# Fitting a minibinder to an AsnC family regulator

An exposed β-sheet poses a mixed chemical problem for a binder. Its greasy face needs covering, the backbone along its edge needs hydrogen-bond partners, and the charges around its rim need water or an opposite charge. This site, on an AsnC family transcriptional regulator from Gammaproteobacteria, had all of these features, plus a neighboring loop and helix.

Target sequence: MSGVSAVVLIKAETGLVNELAQQLARLPGVTEVFSVAGRYDLVALVRVRENEDLAEVISHQIRKLEGVIGTETLIAFRVYTKEQLAAVVDVD

Starting binder, 63 residues: SKKERLFEKNDEFRAAHANYMRNPDTKDGSRALLALGFAALDARDEAAKFGLTDEALGIFSIQ

Backbone model:
């Protein structure tokens, strides 16, 4: 199915992570939710039809949930070869 | 060295990306997407040591 996939990284209030995970799993477009360790508490995998749906609807809907402190959404990746990256780091 | 570490993390990022693109719409694809996200964050951490941003790595993000 064509569409846009994204990784939504979520910081959550202590004590609300499990409840928030359940609420996230019920949102349209959220395909899986993971409890993680580190600088984020949860990761939601999202699939939607268009980028505008992702940025406006899912991020906004997620931010309304109780316990969400902050989010970051990774929506696309364009990987570079070693040669391309070397050209950038060697400029300085 | 910092440069070798950056290239190592970029290689892992590239490998995770290729793995995800192979089967994006399956259960394996969901796990691959999670791994890709974390590989991207690792590469970002190393690139930041050179003052490089997400755009230099090809990571597209929003708040």

The binder's first helix lay along the target's loop and helix from Phe77 to Asp90. Its second helix covered the sheet, and its tail paired with the target strand around Ile75. A script chose the mutations, applying each round to the running best. Every structure and outcome here was computed, so effects on binding are predictions, not laboratory findings.

## The first helix and the sheet face

Round 1 made N10F in the first helix, and the calculation was indifferent, so the starting design stayed. The binder's Asn10 had hydrogen-bonded to the backbone of the target's Tyr80 and rested against Leu85. Phenylalanine gave up that bond but spread across the target's Tyr80, Thr81, Lys82 and Leu85. The wider contact may have paid for the missing bond.

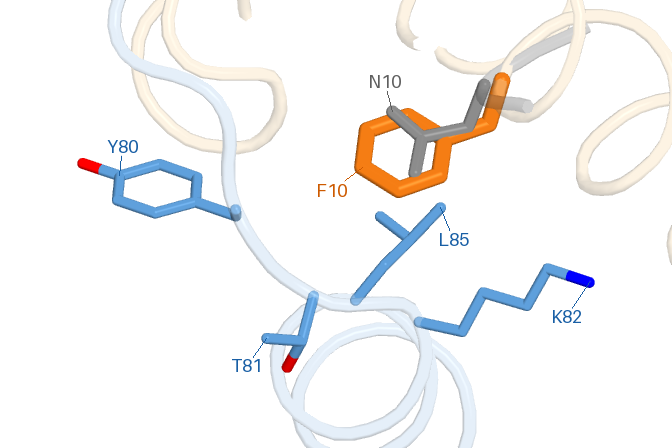
N10F beside the target's Tyr80, Thr81, Lys82 and Leu85, with the old side chain gray, the new one orange and target residues blue. Each close-up shows one of several predicted models, with close polar atoms joined by dashes; the text follows the consensus of the predictions, so the two can differ.

Round 2, G37A in the second helix, was favored by the calculation and became the running best. Glycine had only grazed the target's Val7 and Leu74, whereas alanine's methyl group settled against Val7. Alanine also suits a helix better than glycine does, so both packing and helix stability may have contributed. The gain came despite a lost hydrogen bond between the binder's Tyr20 and the target's Ser5.

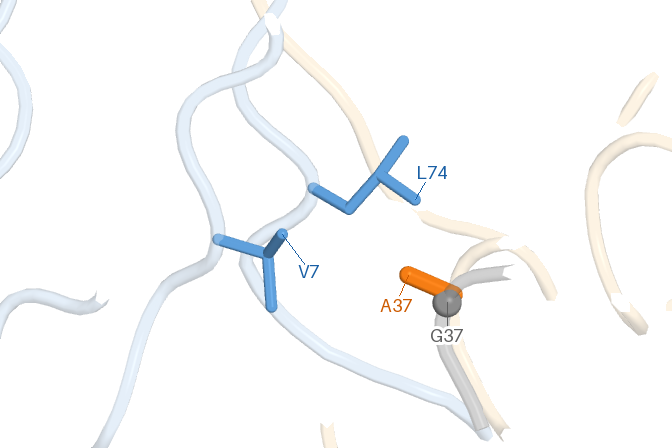
G37A with the target's Val7 and Leu74.

In round 3, the calculation disfavored N10D, and it was dropped. Aspartate still touched the target's Leu85, but the hydrogen bond to Tyr80 disappeared. Asparagine's amide can donate a hydrogen bond to a backbone carbonyl, and a charged carboxylate cannot. Unlike phenylalanine earlier, aspartate offered no extra packing of its own in return, which probably explains the difference.

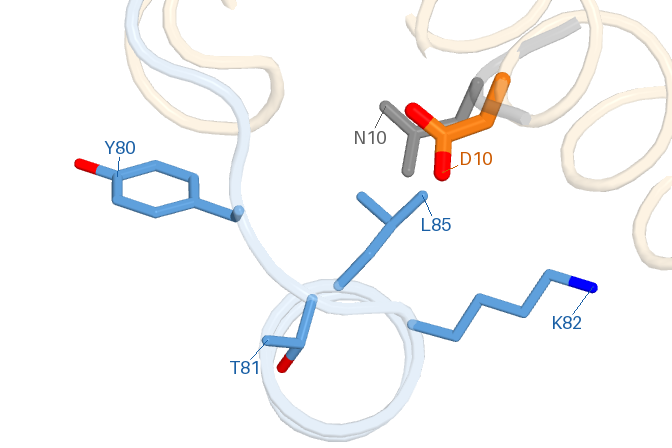
N10D near the target's Tyr80, Thr81, Lys82 and Leu85.

## The strand edge and its surroundings

Round 4 tried I62L near the end of the binder's tail, with no clear preference either way, and isoleucine stayed. Both residues lay against the target's Glu56 and Thr73 and formed a backbone hydrogen bond with Thr73. Leucine also reached Ile75, without evident benefit. The spot seemed to accept either shape of a hydrophobic side chain this size.

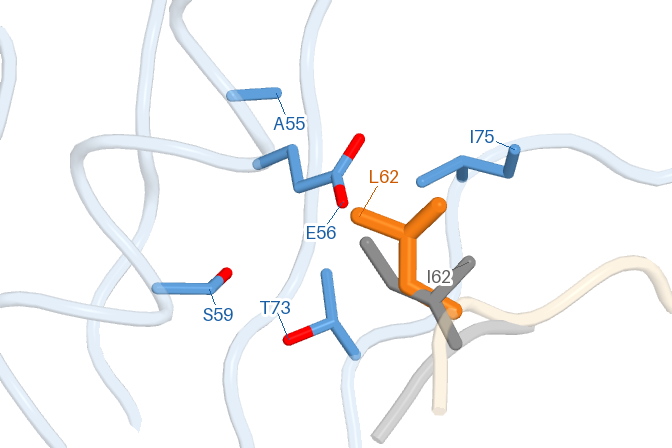
I62L among the target's Ala55, Glu56, Ser59, Thr73 and Ile75.

F60V, in round 5, was neither favored nor disfavored and was not kept. This residue in the binder's short strand made backbone hydrogen bonds with the target's Ile75 and Ala76 and packed against both. Valine preserved all of that. Strand pairing is a job for the main chain, so the aromatic ring was apparently dispensable.

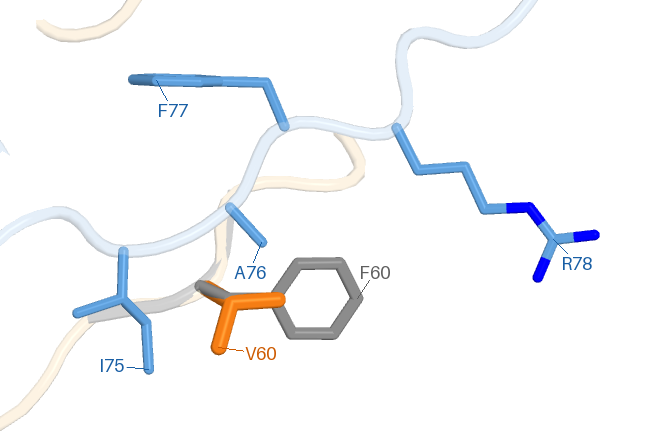
F60V alongside the target's Ile75, Ala76, Phe77 and Arg78.

Round 6 placed P24I in the loop between the binder's helices, and the calculation rated it about level with the running best, which stood. Neither proline nor isoleucine held a steady contact with the target. The neighboring Asp25 lost its salt bridge to the target's Arg47 at no evident cost, suggesting that this pairing mattered little.

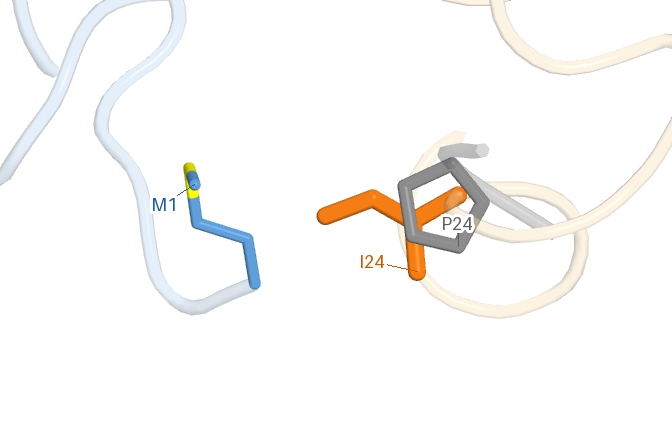
P24I with the target's Met1.

D42E in round 7 also left the prediction essentially unchanged and was set aside. The mutation lengthened an acidic side chain on the second helix while keeping its charge. Neither version found a lasting partner on the target, so the extra reach had nothing obvious to offer.

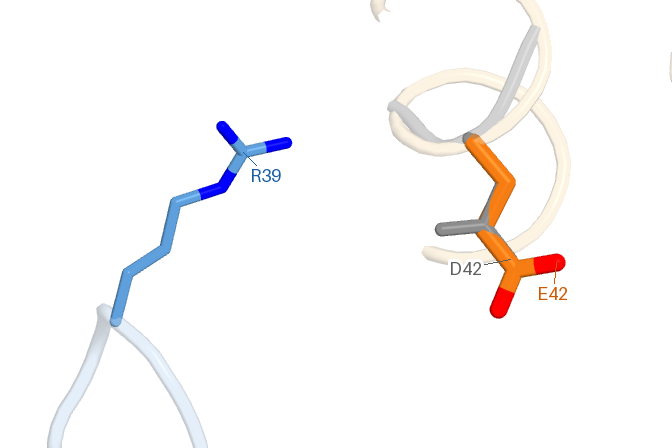
D42E with the target's Arg39.

Round 8 brought L57V, which the calculation favored, making it the running best. In the loop leading into the binder's strand, leucine had packed against the target's Leu85. The shorter valine only brushed Arg78, Tyr80 and Leu85. These lighter contacts did not explain the improvement, though a smaller side chain might have let the loop sit more comfortably.

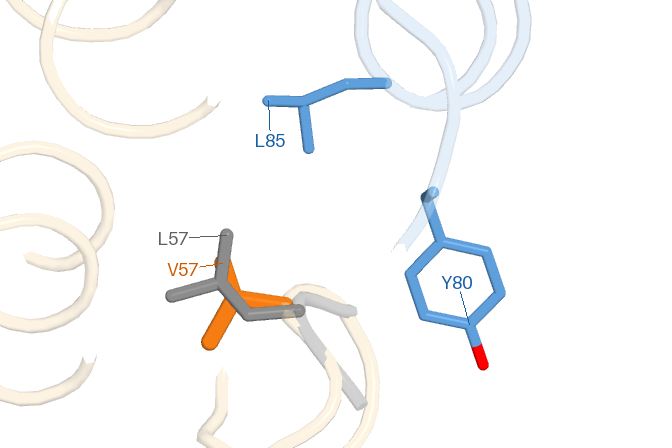
L57V beside the target's Tyr80 and Leu85.

Round 9 combined A37P with I62V and was strongly disfavored, so neither was kept. The binder's Ala37 had rested on the target's Val7, and Ile62 on Glu56, Thr73 and Ile75. The variant could not be placed reliably on the target, leaving no new contacts to read. Proline within a helix is the natural suspect because it disrupts backbone hydrogen bonding, but neither mutation was tested alone.

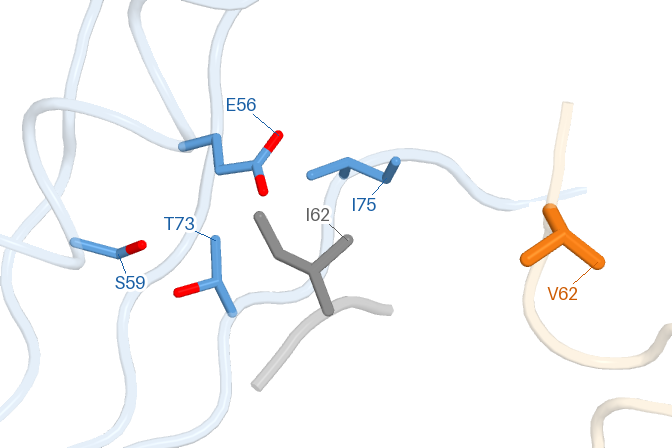
I62V near the target's Glu56, Ser59, Thr73 and Ile75, with the variant laid onto the earlier design's pose.

## Along the first helix

Round 10 repeated N10F, now on a binder carrying G37A and L57V, and this time the calculation disfavored it. Asn10 stayed. Phenylalanine again forfeited the hydrogen bond to the target's Tyr80, but here it packed only against Leu85. The binder's Arg14 picked up a bond to the Tyr80 backbone without rescuing the result. Across the variants at position 10, losing the asparagine's bond seemed affordable only when broad packing replaced it.

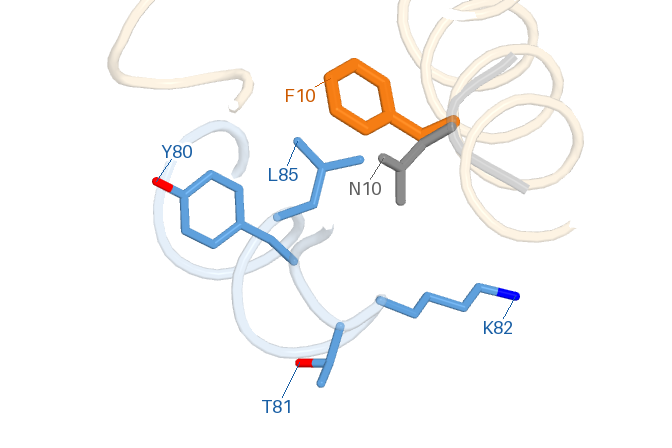
N10F in the updated binder, with the target's Tyr80, Thr81, Lys82 and Leu85.

The calculation also disfavored Y20H in round 11, and tyrosine was retained. By then the binder's Tyr20 was only skimming the target's Ser5, and histidine made no stable contact at all. So faint an interaction hardly accounted for the outcome. The larger ring may have helped support the binder's own fold.

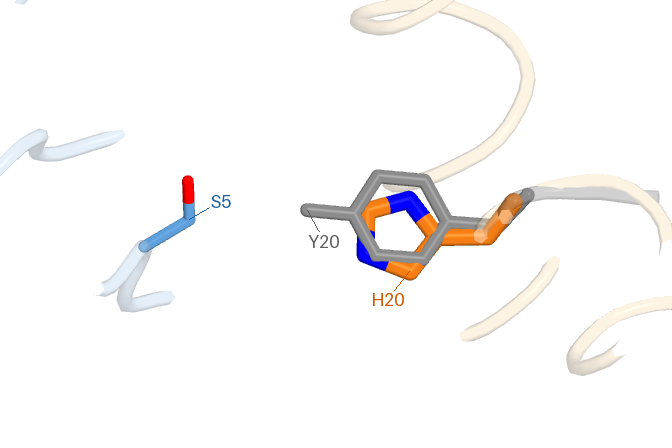
Y20H with the target's Ser5.

## The tail and the middle of the sheet

Round 12, F60T, came out about even and was not adopted. Phenylalanine had been lying against the target's Ala76 and Arg78, while threonine touched Ile75 and Ala76. The backbone hydrogen bonds to Ile75 and Ala76 survived. Threonine, like valine, is β-branched and comfortable in strands, which supported the idea that backbone geometry mattered most here.

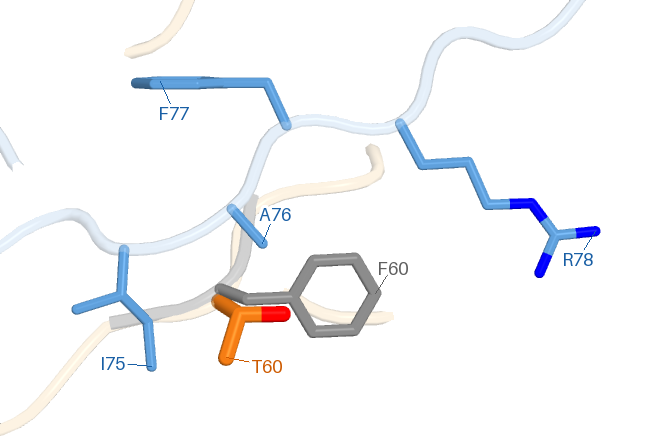
F60T alongside the target's Ile75, Ala76, Phe77 and Arg78.

Round 13 paired A56L with I62N, and the calculation disfavored the pair heavily. Both were discarded. At binder position 56, light contact with the target's Tyr80 and Leu85 became equally light contact with Arg78 and Tyr80. At position 62, asparagine kept contact with Ile75 but lost Glu56 and Thr73, including the backbone hydrogen bond. A polar residue there may have loosened the end of the strand pairing, although the effect of A56L could not be separated out.

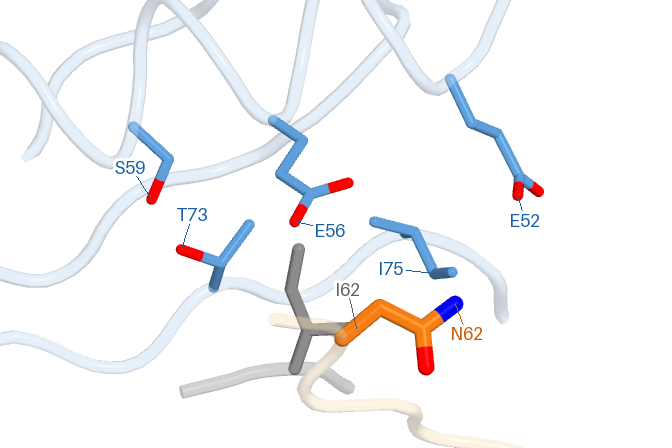
I62N among the target's Glu52, Glu56, Ser59, Thr73 and Ile75.

L34R in round 14 was likewise strongly disfavored and left behind. From the second helix, the binder's Leu34 had covered the target's Phe34 and Val43. Arginine kept the Phe34 contact but lost Val43 and gained no salt bridge. Placing an unpaired charge over this hydrophobic patch probably carried a steep cost in lost hydration.

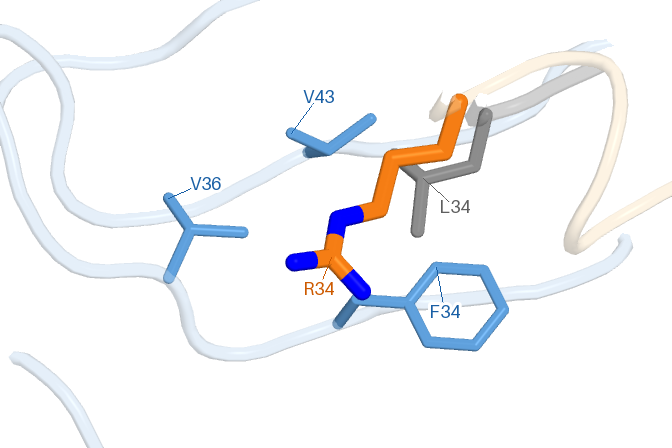
L34R over the target's Phe34, Val36 and Val43.

## Contacts across both helices

Round 15 introduced R14K and I59V together, and the calculation favored the result, so both entered the running best. In the first helix, arginine had touched the target's Val79 and Thr81, while lysine kept only Val79. In the strand, valine grazed the target's Leu74 and Ala76 just as isoleucine had.

The new contacts appeared elsewhere: the binder's Pro24 met the target's Ser2, Leu33 reached Met1, and Ser30 hydrogen-bonded to Glu32. Others faded, including the binder's Ala37 against Val7 and the Asp25 salt bridge to Arg47. The binder may have settled a little differently, but neither mutation could be credited on its own.

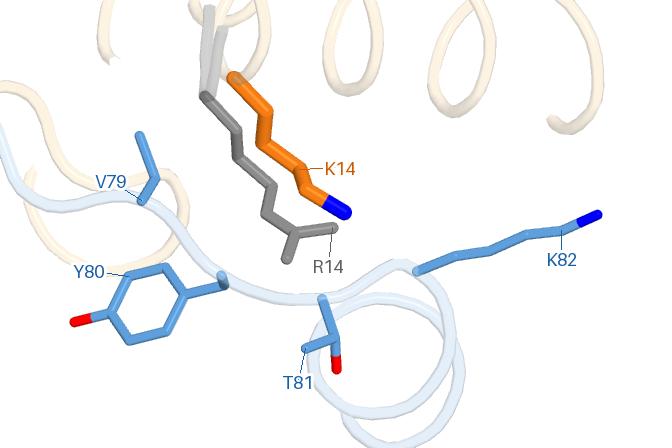
R14K beside the target's Val79, Tyr80, Thr81 and Lys82.

Round 16 tried L33Y in the second helix, which was disfavored and not carried forward. Leucine had nestled among the target's Met1, Val4, Val7 and Leu45. Tyrosine kept Val4 and Val7 and reached Phe77, but let go of Met1 and Leu45. Its long, flat ring probably fitted this aliphatic cluster less well than a compact branched chain.

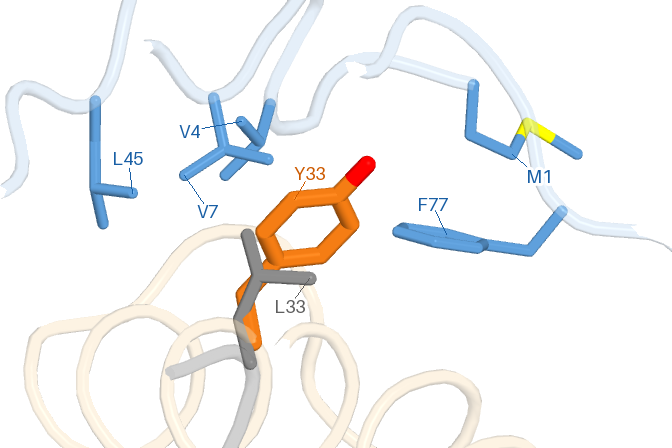
L33Y among the target's Met1, Val4, Val7, Leu45 and Phe77.

In round 17, Y20R with F50S was sharply disfavored by the calculation, and the running best stood. The binder's Tyr20 had been brushing the target's Met1 and Ser2, and Phe50, on the second helix, had packed against Val89. No trustworthy complex emerged for the variant. Removing both aromatic rings could have weakened the binder's fold as well as its interface, but the blame could not be divided.

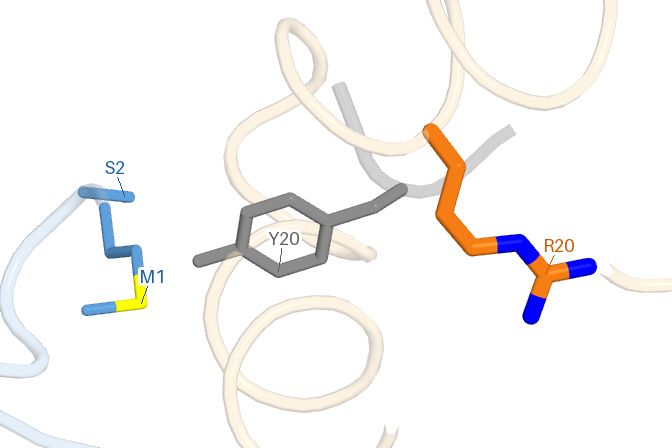
Y20R near the target's Met1 and Ser2, with the variant laid onto the earlier design's pose.

## What this target wants

The best design overall came from round 15 and carried R14K, G37A, L57V and I59V. The calculation strongly favored it over the start and modelled its interface with confidence.

Final binder: SKKERLFEKNDEFKAAHANYMRNPDTKDGSRALLALAFAALDARDEAAKFGLTDEAVGVFSIQ

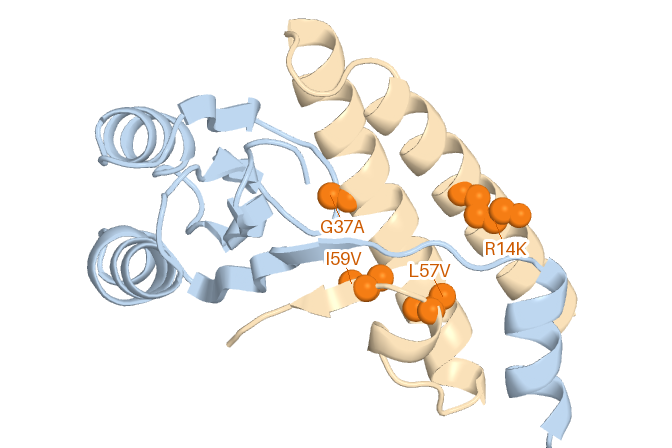
The final complex, with the target pale blue, the binder pale orange and side chains that differ from the start as orange spheres.

On the sheet face, the predictions favored leucine at binder positions 33 and 34, covering the target's Val7, Leu45, Phe34 and Val43, with alanine at 37. The binder's Leu36, Phe38 and Leu41 extended that hydrophobic cover, while Arg44 and Asp45 formed salt bridges with the target's Glu72 and Arg39, though these were never varied.

Along the target's loop and helix, the model preferred Asn10 as a hydrogen-bond partner for the Tyr80 backbone. Hydrophobic binder residues, including Leu6, Phe7, Phe13 and Phe50, covered the surface from Phe77 to Val89. At the strand edge, binder positions 58, 60 and 62 supplied backbone pairing. Position 60 tolerated phenylalanine, valine or threonine, and 62 accepted isoleucine or leucine. Valine was favored at 57, as was the combination of Lys14 and Val59.

The predictions argued against a positive charge at 34, a bulky tyrosine at 33, aspartate or phenylalanine at 10, and replacing Tyr20. Proline at 37, asparagine at 62 and serine at 50 also deserve caution, although each was seen only alongside another mutation. Overall, the calculation favored compact hydrophobic side chains on the sheet, with the target's exposed backbone kept hydrogen-bonded.